# Nanobody swaps against a Kribbella TetR/AcrR regulator

The target was a TetR/AcrR family transcriptional regulator from Kribbella: MSVRVVPAQSLPGTTGAATPEQVLDTAAAVLAKDPAASLGQIALAARIGRTTLHKQFATRHDLLVGVASRALDISEAVVAAAPDDPDPLRRMVVDLLPFGAYLTLLTAQPEVFADDSITARTDALTAPIAAIVAGAGGVRPGVPDWWLVRSLHALMFTAWELVQGGWLAPRDAPDLVLSTFTGGVLTQ

The starting nanobody (VHH), numbered sequentially along its chain, was: QVQLQESGGGLVQAGGSLRLSCAASGSGISTYTMGWYRQAPGKEREFVATIDSNGIASYADSVKGRFTISRDNAKNTVYLQMNSLKPEDTAVYYCAVLRINIFNPAADIAYWGQGTQVTVSS

Co-folded model of the target and the binder:
Amino acid sequence: MSVRVVPAQSLPGTTGAATPEQVLDTAAAVLAKDPAASLGQIALAARIGRTTLHKQFATRHDLLVGVASRALDISEAVVAAAPDDPDPLRRMVVDLLPFGAYLTLLTAQPEVFADDSITARTDALTAPIAAIVAGAGGVRPGVPDWWLVRSLHALMFTAWELVQGGWLAPRDAPDLVLSTFTGGVLTQ
Amino acid sequence: QVQLQESGGGLVQAGGSLRLSCAASGSGISTYTMGWYRQAPGKEREFVATIDSNGIASYADSVKGRFTISRDNAKNTVYLQMNSLKPEDTAVYYCAVLRINIFNPAADIAYWGQGTQVTVSS
């Protein structure tokens, strides 16, 4: 089963090769569940040939850098737009959590940081994210900007994992992240 | 590649002051945390002070109120003003640049200077 009423046009590959963006989205989803996934496994999941995948990404490292670059494209766009919202911190968290497979790649695949562009783009995100956090309310004296950003990322990563595991509803995840980050879990 | 050069160490009497400097070379230094660590003979290297890219400083309890860290991003230089020096402050002082990856601690990199000797006589 399931007999699908799904039309043929919803099947991958009915028009030819998947776009590089579609391949990267599939790779992110596969790698989020299996960080060791091979190019062959990713090609299979994307419903394209291994040769087609190799034309787009010559090595596994190239694919990982591609996924990391797309993760940064998303992050940079969200971070740039968030200050326009009345609640920039909330806007940023809400907008990033759906892309948790991409955030997982950056956590699970440290070799991408051997790429100078990935590393430089990552470094450049710290200050604007810390500014969004500081603008949301008082930051305790002596808290470094990298702690604010690293700890927020850790909470978002954890929330996304729990959503994928079925323990946390997607609609509840942003508020859990935000309440933990801003107020903690203790009443006293 | 980051390269670090410390200066300002030396011999000083207890109660005296010294100012350490560390010039860093490399791209992106203004975005990294800079700091000072020290190692006395027979002891592990210990944290003294850090200052982040926004100028937020943190200090070891043993030096709070006596030492001040500062940075000059135009010169890629970090300073440690050490006042009210005690014999237990005697150590090799190491400059550090800490490239902290916001996503993955396995990608954190620390760059270290060669160290400068500070000796505080009684």
């Amino acid at each position: 089963m399931s007999v699908r009423v799904v039309p043929a046009q919803s099947l991958p590959g009915t028009t030819g090769a998947a776009t590089p963006e579609q391949v990267l989205d599939t790779a992110a989803a596969v790698l989020a569940k299996d960080p060791a996934a091979s190019l062959g496994q990713i090609a299979l999941a994307a419903r394209i040939g291994r040769t087609t995948l190799h034309k787009q990404f010559a090595t596994r490292h190239d694919l990982l850098v591609g996924v990391a670059s797309r993760a940064l494209d998303i992050s940079e766009a969200v971070v740039a737009a968030a200050p326009d919202d009345p609640d920039p911190l909330r806007r940023m968290v809400v907008d990033l959590l759906p892309f948790g497979a991409y955030l997982t790649l950056l956590t699970a695949q440290p070799e991408v940081f051997a790429d100078d562009s990935i590393t430089a783009r990552t470094d450049a995100l710290t200050a604007p994210i810390a500014a969004i956090v500081a603008g949301a309310g008082g930051v305790r004296p002596g808290v470094p900007d990298w702690w604010l950003v690293r700890s927020l990322h850790a909470l978002m990563f954890t929330a996304w994992e729990l959503v994928q595991g079925g323990w946390l509803a997607p609609r509840d995840a942003p508020d859990l992240v935000l309440s933990t980050f801003t107020g903690g879990v203790l009443t006293q | 590649q980051v390269q670090l050069q410390e200066s300002g160490g030396g011999l000083v009497q207890a109660g005296g002051s010294l100012r350490l400097s560390c010039a860093a070379s490399g791209s992106g230094i203004s975005t990294y945390t800079m700091g000072w660590y020290r190692q006395a003979p027979g002891k592990e290297r210990e944290f003294v002070a850090t200052i982040d890219s926004n100028g937020i400083a943190s200090y070891a309890d043993s030096v709070k109120g006596r030492f001040t860290i500062s940075r000059d991003n135009a010169k890629n230089t970090v300073y440690l003003q050490m006042n009210s020096l005690k014999p237990e402050d005697t150590a090799v002082y190491y400059c550090a640049v800490l490239r902290i990856n916001i996503f993955n601690p396995a990608a954190d990199i620390a760059y270290w200077g060669q160290g400068t000797q500070v000796t505080v006589s009684s």

All the structures and binding outcomes described here came from computation, and none was measured.

## CDR2 and the target loop at G142

The first mutant carried I56V in CDR2 and was predicted to bind about as well as the starting design, which remained the current lead. Valine is one carbon shorter than isoleucine, and both rested against target G142. The hydrogen bond from binder N54 to target D145 and the packing of binder R99 on target T119 dropped out at no apparent net cost.

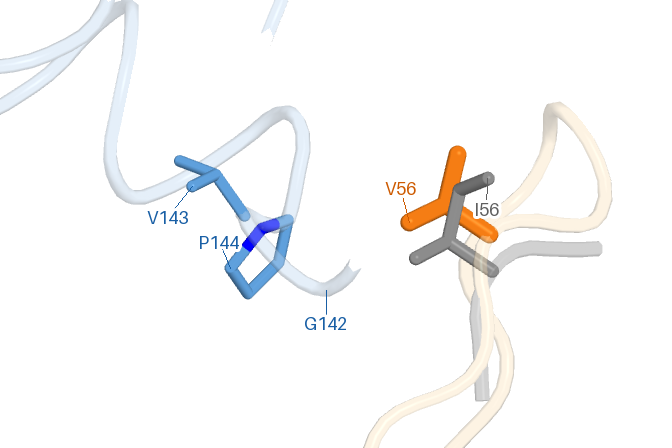
The I56V swap beside target G142, V143 and P144, with the old side chain in gray, the new one in orange and target residues in blue. These views use one predicted model apiece and draw its polar contacts as dashes; the text follows the consensus of the predictions, so the two can differ.

## CDR3 and the target helices

N101Q was predicted to bind far worse than the current lead. Binder N101 had leaned on target F113 while its backbone hydrogen-bonded to target R150. With glutamine, the nanobody could not be placed reliably. The amide chemistry was unchanged, so the extra length may have been the difficulty.

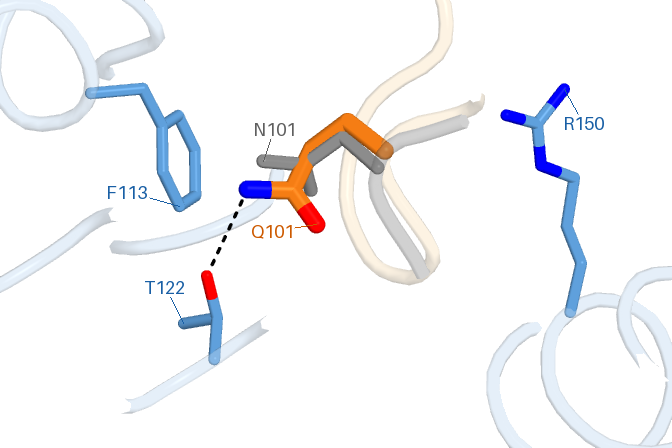
The N101Q swap with target F113, T122 and R150.

Pairing I102T with P105D gave a mutant expected to be a much weaker binder. Binder I102 had nestled against target T122, T126 and V149, and binder P105 against target R150, but the mutant had no dependable docked structure. Losing hydrophobic surface and losing proline's stiffness were both plausible causes, and the pair could not separate them.

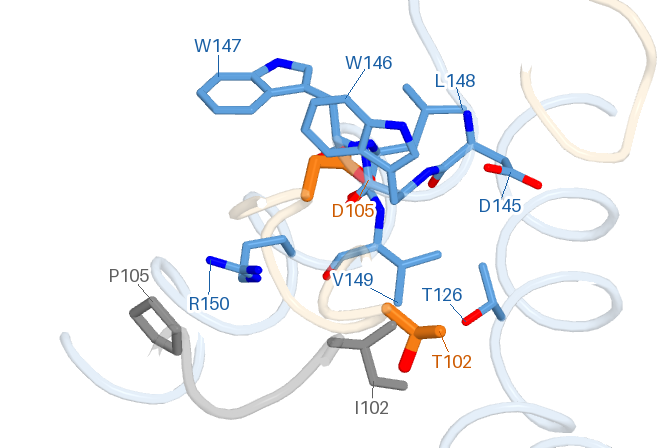
The I102T and P105D swaps laid onto the earlier design's pose, near target T126, W146, V149 and R150.

The I100D mutant was inferior by the score. Isoleucine had lain against target W146, whereas the aspartate version settled into no convincing pose. A carboxylate is costly to strip of water and was probably a poor partner for that aromatic ring.

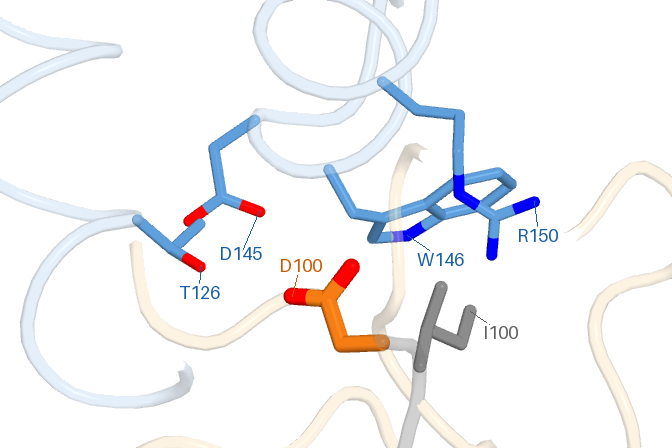
The I100D swap overlaid on the earlier design's pose, with target T126, D145, W146 and R150.

With N101E, the nanobody was predicted to bind worse, so the starting design stayed in place. Glutamate might in principle have paired with target R150, but the modelled complex was too uncertain to show any contacts. Glutamate and glutamine are both one carbon longer than asparagine, which suggested that the spot beside target F113 suited the shorter side chain.

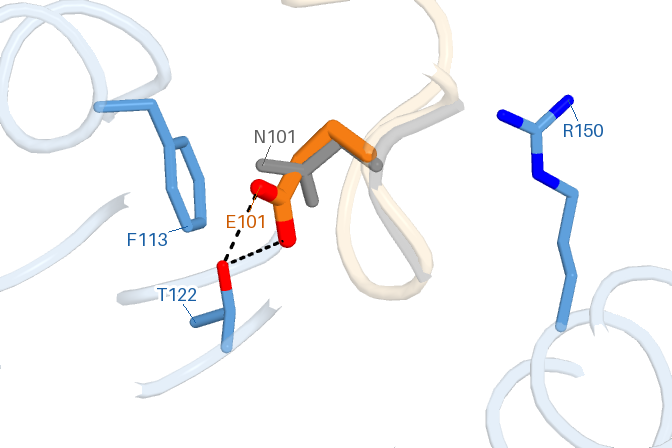
The N101E swap among target F113, T122 and R150.

## CDR2 and CDR1 around target D145 and W146

D52A in CDR2 was predicted to bind better, and it became the current lead. Binder D52 had touched target P144 and D145 and hydrogen-bonded to the latter's backbone, but this held two negative side chains close together. Alanine kept only the contact with P144. Nearby, binder N54 traded its hydrogen bond to target D145 for one to the backbone of target V143, and also settled against P144. Relief of charge repulsion probably outweighed the bond that aspartate had supplied.

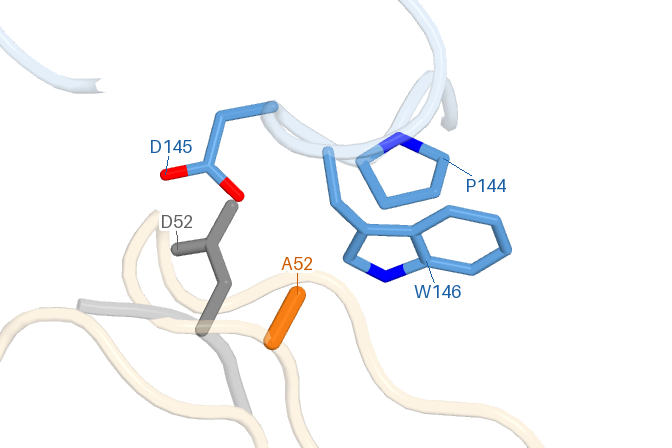
The D52A swap next to target P144, D145 and W146.

The next mutant added T33P and I56V and was expected to be a stronger binder, so both swaps were carried forward. Binder T33 had only grazed target W146, while proline packed against it. Valine covered target G142, V143 and P144, as isoleucine had by this stage. In CDR3, I102 picked up target L125 and F103 reached target L72, while R99 made a salt bridge to target D123 but lost some packing. Proline rings often sit well on tryptophan, which offered a likely explanation, although this comparison could not credit either swap alone.

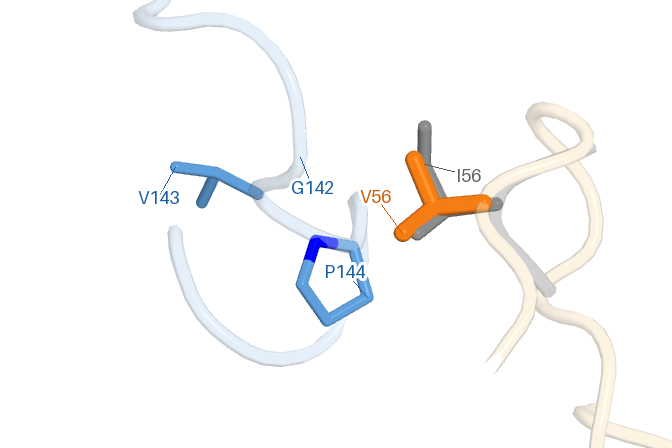
The I56V swap against target G142, V143 and P144.

T31W in CDR1 was superior by the score and joined the current lead. Threonine had made no consistent contact, whereas tryptophan spread across target T126, A130, W146 and V149. Its broad ring spanned two helices, and the gain probably came from burying their largely nonpolar surface. Elsewhere, the backbone of binder F103 gained a hydrogen bond to target H153, and that of binder N101 lost its bond to target R150.

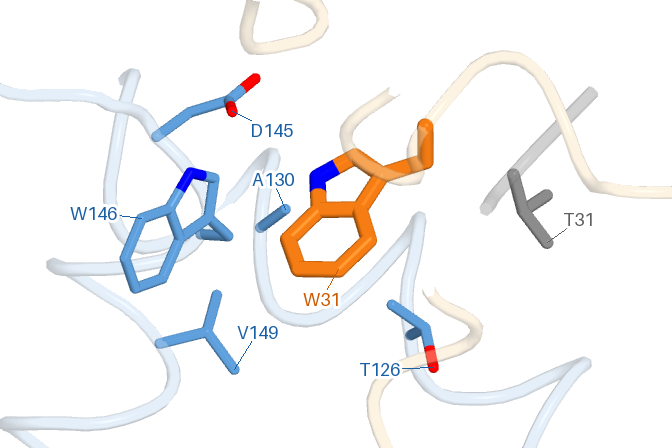
The T31W swap with target T126, A130, D145, W146 and V149.

P33A was predicted to bind worse than this tryptophan-bearing lead and was dropped. Alanine only skimmed target W146, where proline had packed, and binder Y32 lost its hydrogen bond to target D123. A lone methyl group apparently could not replace the ring's contact surface or its restraint on the CDR1 backbone.

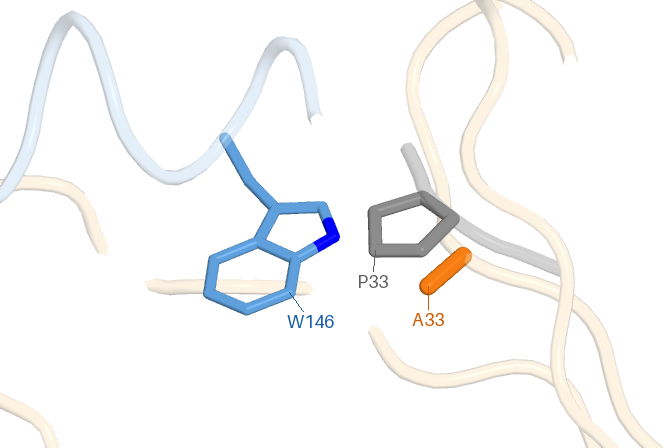
The P33A swap beside target W146.

## The rim of the interface

Together, S58N in CDR2 and A107V in CDR3 were expected to make a weaker binder, and neither was kept. Binder position 58 had no lasting contact with either side chain. Binder A107 had fitted against target F113, but valine lost that contact and merely brushed target R150. Other CDR3 contacts went too: I102 with target L125, N104 with the backbone of target L106, and P105 with target R150. The branched valine may have nudged the loop out of position, though S58N could not be ruled out.

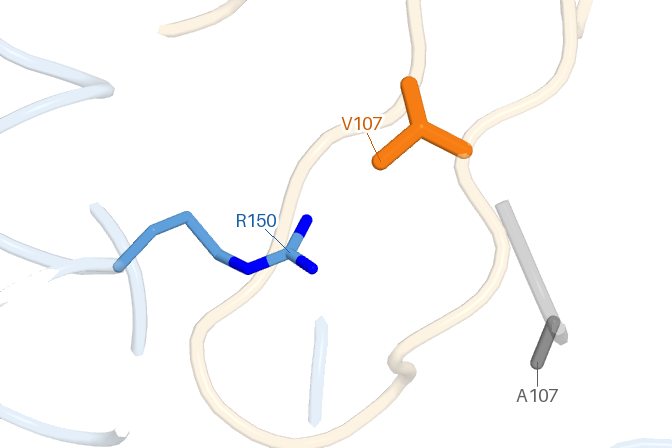
The A107V swap near target R150, with the old binder laid onto the new pose.

Y32N came out about level by the score, leaving the current lead unchanged. Tyrosine had hydrogen-bonded to target D123, and asparagine found no regular partner. That bond seemed to be worth little, perhaps because water could satisfy the same groups.

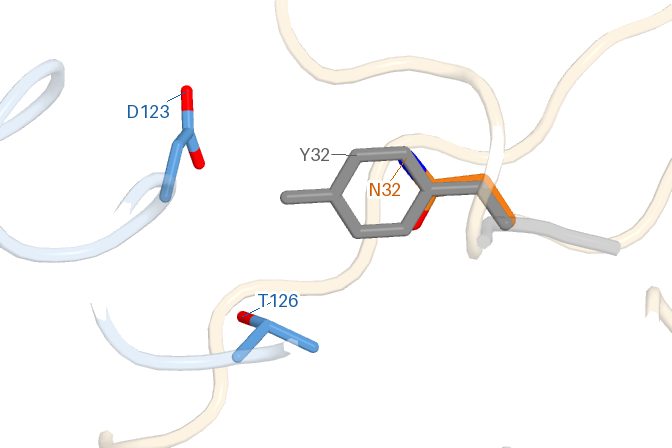
The Y32N swap with target D123 and T126.

For I109K in CDR3, predicted binding was essentially unchanged, and the swap was not adopted. Neither side chain engaged the target in a sustained way, which probably explained why a new charge was tolerated. The backbone hydrogen bond from binder F103 to target H153 disappeared without an evident penalty.

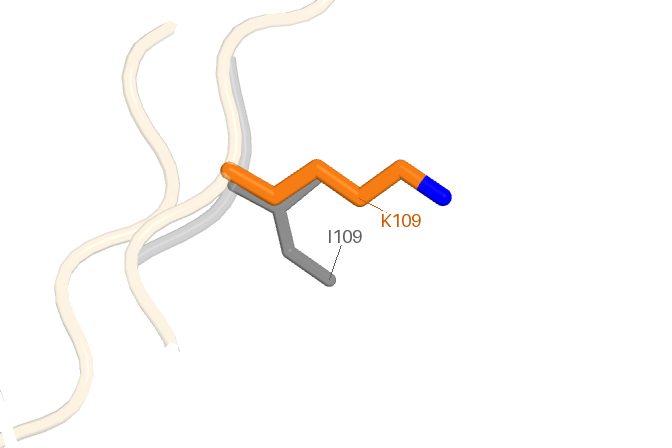
The I109K swap, with no target residue near enough to be drawn.

## CDR3 around target T107

The P105T mutant was predicted to bind far worse than the current lead. Threonine still lay against target R150, as proline had, and the losses appeared further along the loop. Binder I102 and F103 both let go of target L125, and F103 lost its backbone bond to target H153. That bond had also vanished harmlessly with I109K, so proline's more important job was probably to shape the loop for hydrophobic packing.

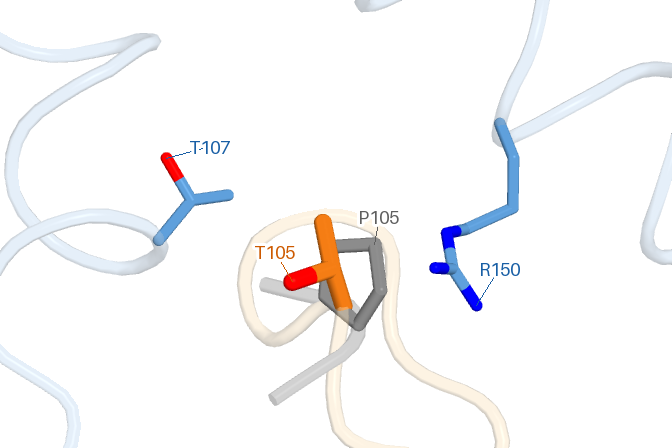
The P105T swap with target T107 and R150.

N104Y was far inferior by the score. Asparagine had hydrogen-bonded to the backbone of target L106 and T107 while touching target T107 and F113. Tyrosine retained only the F113 contact. Its neighbours rearranged as well: binder I102 moved from target L125 and T126 to target I129 and H153, and binder N101 came away from target F113. The small amide appeared to pin the loop to the target backbone in a way that a bulky ring could not.

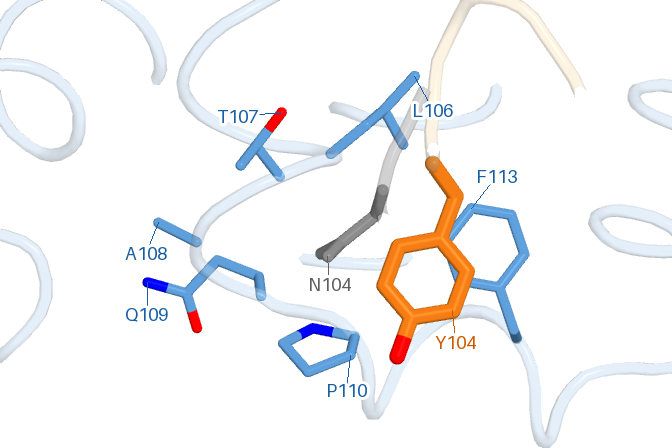
The N104Y swap alongside target L106 through P110 and F113.

## Target W146 and its surroundings

With P33G, the nanobody was expected to be a much weaker binder. Glycine gave up proline's contact with target W146. Binder I102 and F103 also lost target L125, although binder N101 recovered its backbone bond to target R150. The order of proline, then alanine, then glycine fitted a need for nonpolar surface, backbone stiffness or both.

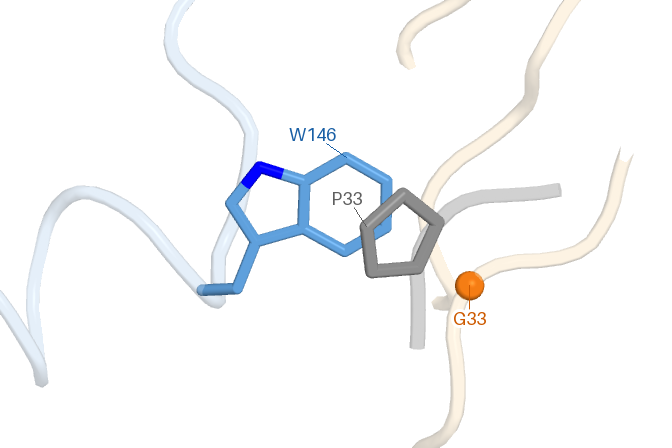
The P33G swap next to target W146.

I100P in CDR3 was predicted to bind far worse. Isoleucine had packed against target W146, and the proline mutant yielded no trustworthy complex. Proline had suited binder position 33 beside the same tryptophan, but here it may have bent the loop unfavorably or lacked the reach. Taken with I100D, this pointed to a sizeable hydrophobic side chain on an ordinary backbone.

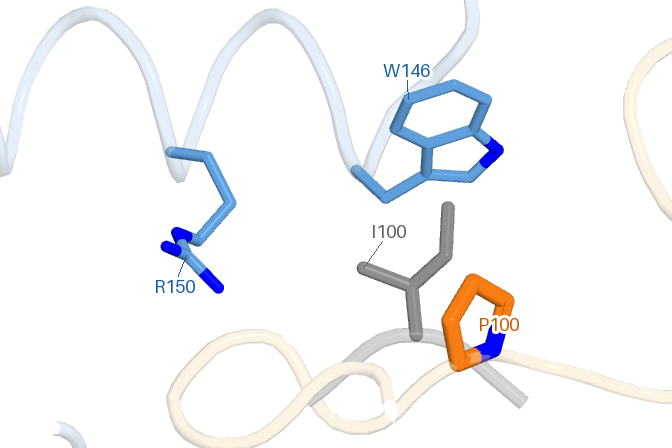
The I100P swap with target W146 and R150.

V56I, which restored the starting residue, was far inferior by the score, so valine stayed. It had rested on target G142, V143 and P144, while the isoleucine mutant could not be docked with confidence. The two residues had been about equal in the starting design, and the contacts did not explain the difference. Possibly the intervening swaps had seated CDR2 with less room for the extra carbon.

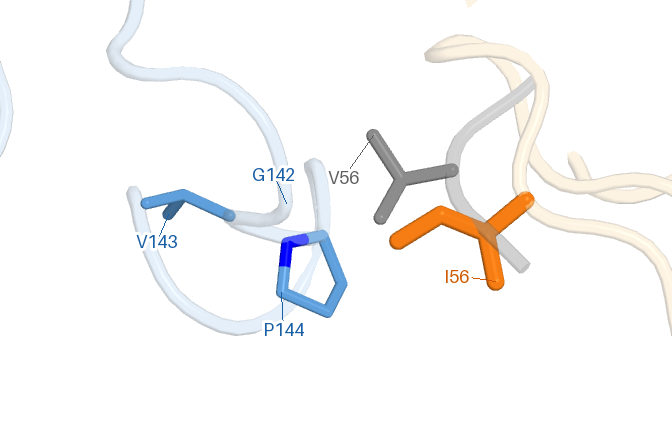
The V56I swap beside target G142, V143 and P144.

The W31S mutant was expected to be a weaker binder and was set aside. Tryptophan had covered target T126, A130, W146 and V149, whereas serine scarcely reached target T126 and A127. Binder F103 also lost its packing on target H153. Like the original threonine, serine seemed too small and polar to cover this patch.

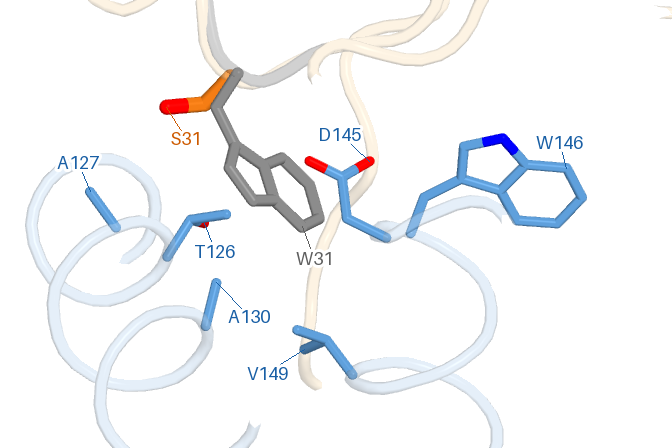
The W31S swap among target T126, A127, A130, W146 and V149.

## What the target wants from a binder

The best design overall carried T31W, T33P, D52A and I56V. It was predicted to bind far better than the start, with moderate confidence in the modelled interface.

Its sequence was: QVQLQESGGGLVQAGGSLRLSCAASGSGISWYPMGWYRQAPGKEREFVATIASNGVASYADSVKGRFTISRDNAKNTVYLQMNSLKPEDTAVYYCAVLRINIFNPAADIAYWGQGTQVTVSS

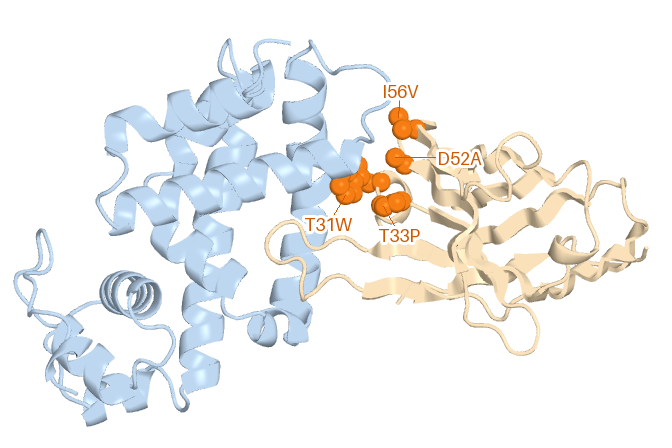
The whole final complex, with the target in pale blue, the binder in pale orange and the side chains that differ from the start as orange spheres.

The predictions favored nonpolar cover for target W146 and its neighbours: a large aromatic at binder position 31, proline at 33 and isoleucine at 100. In CDR2, they favored a small, uncharged residue at 52 near target D145 and, once the other swaps were present, valine at 56 against the target loop.

They also favored leaving the middle of CDR3 intact. Binder I102 and F103 supplied broad hydrophobic packing, though neither was swapped alone. Around them, the preferred residues were a short asparagine at 101, another at 104 to bond with the target backbone, proline at 105 and, less certainly, alanine at 107. Binder R99 and D108 formed salt bridges with target D123 and R150, respectively, but their importance went untested. Binder positions 32 and 109 each tolerated the one swap tried.

The predictions argued against an acid at binder position 52 or 100, longer or bulkier side chains at 101 and 104, smaller ones at 31 and 33, and either adding proline at 100 or removing it from 105.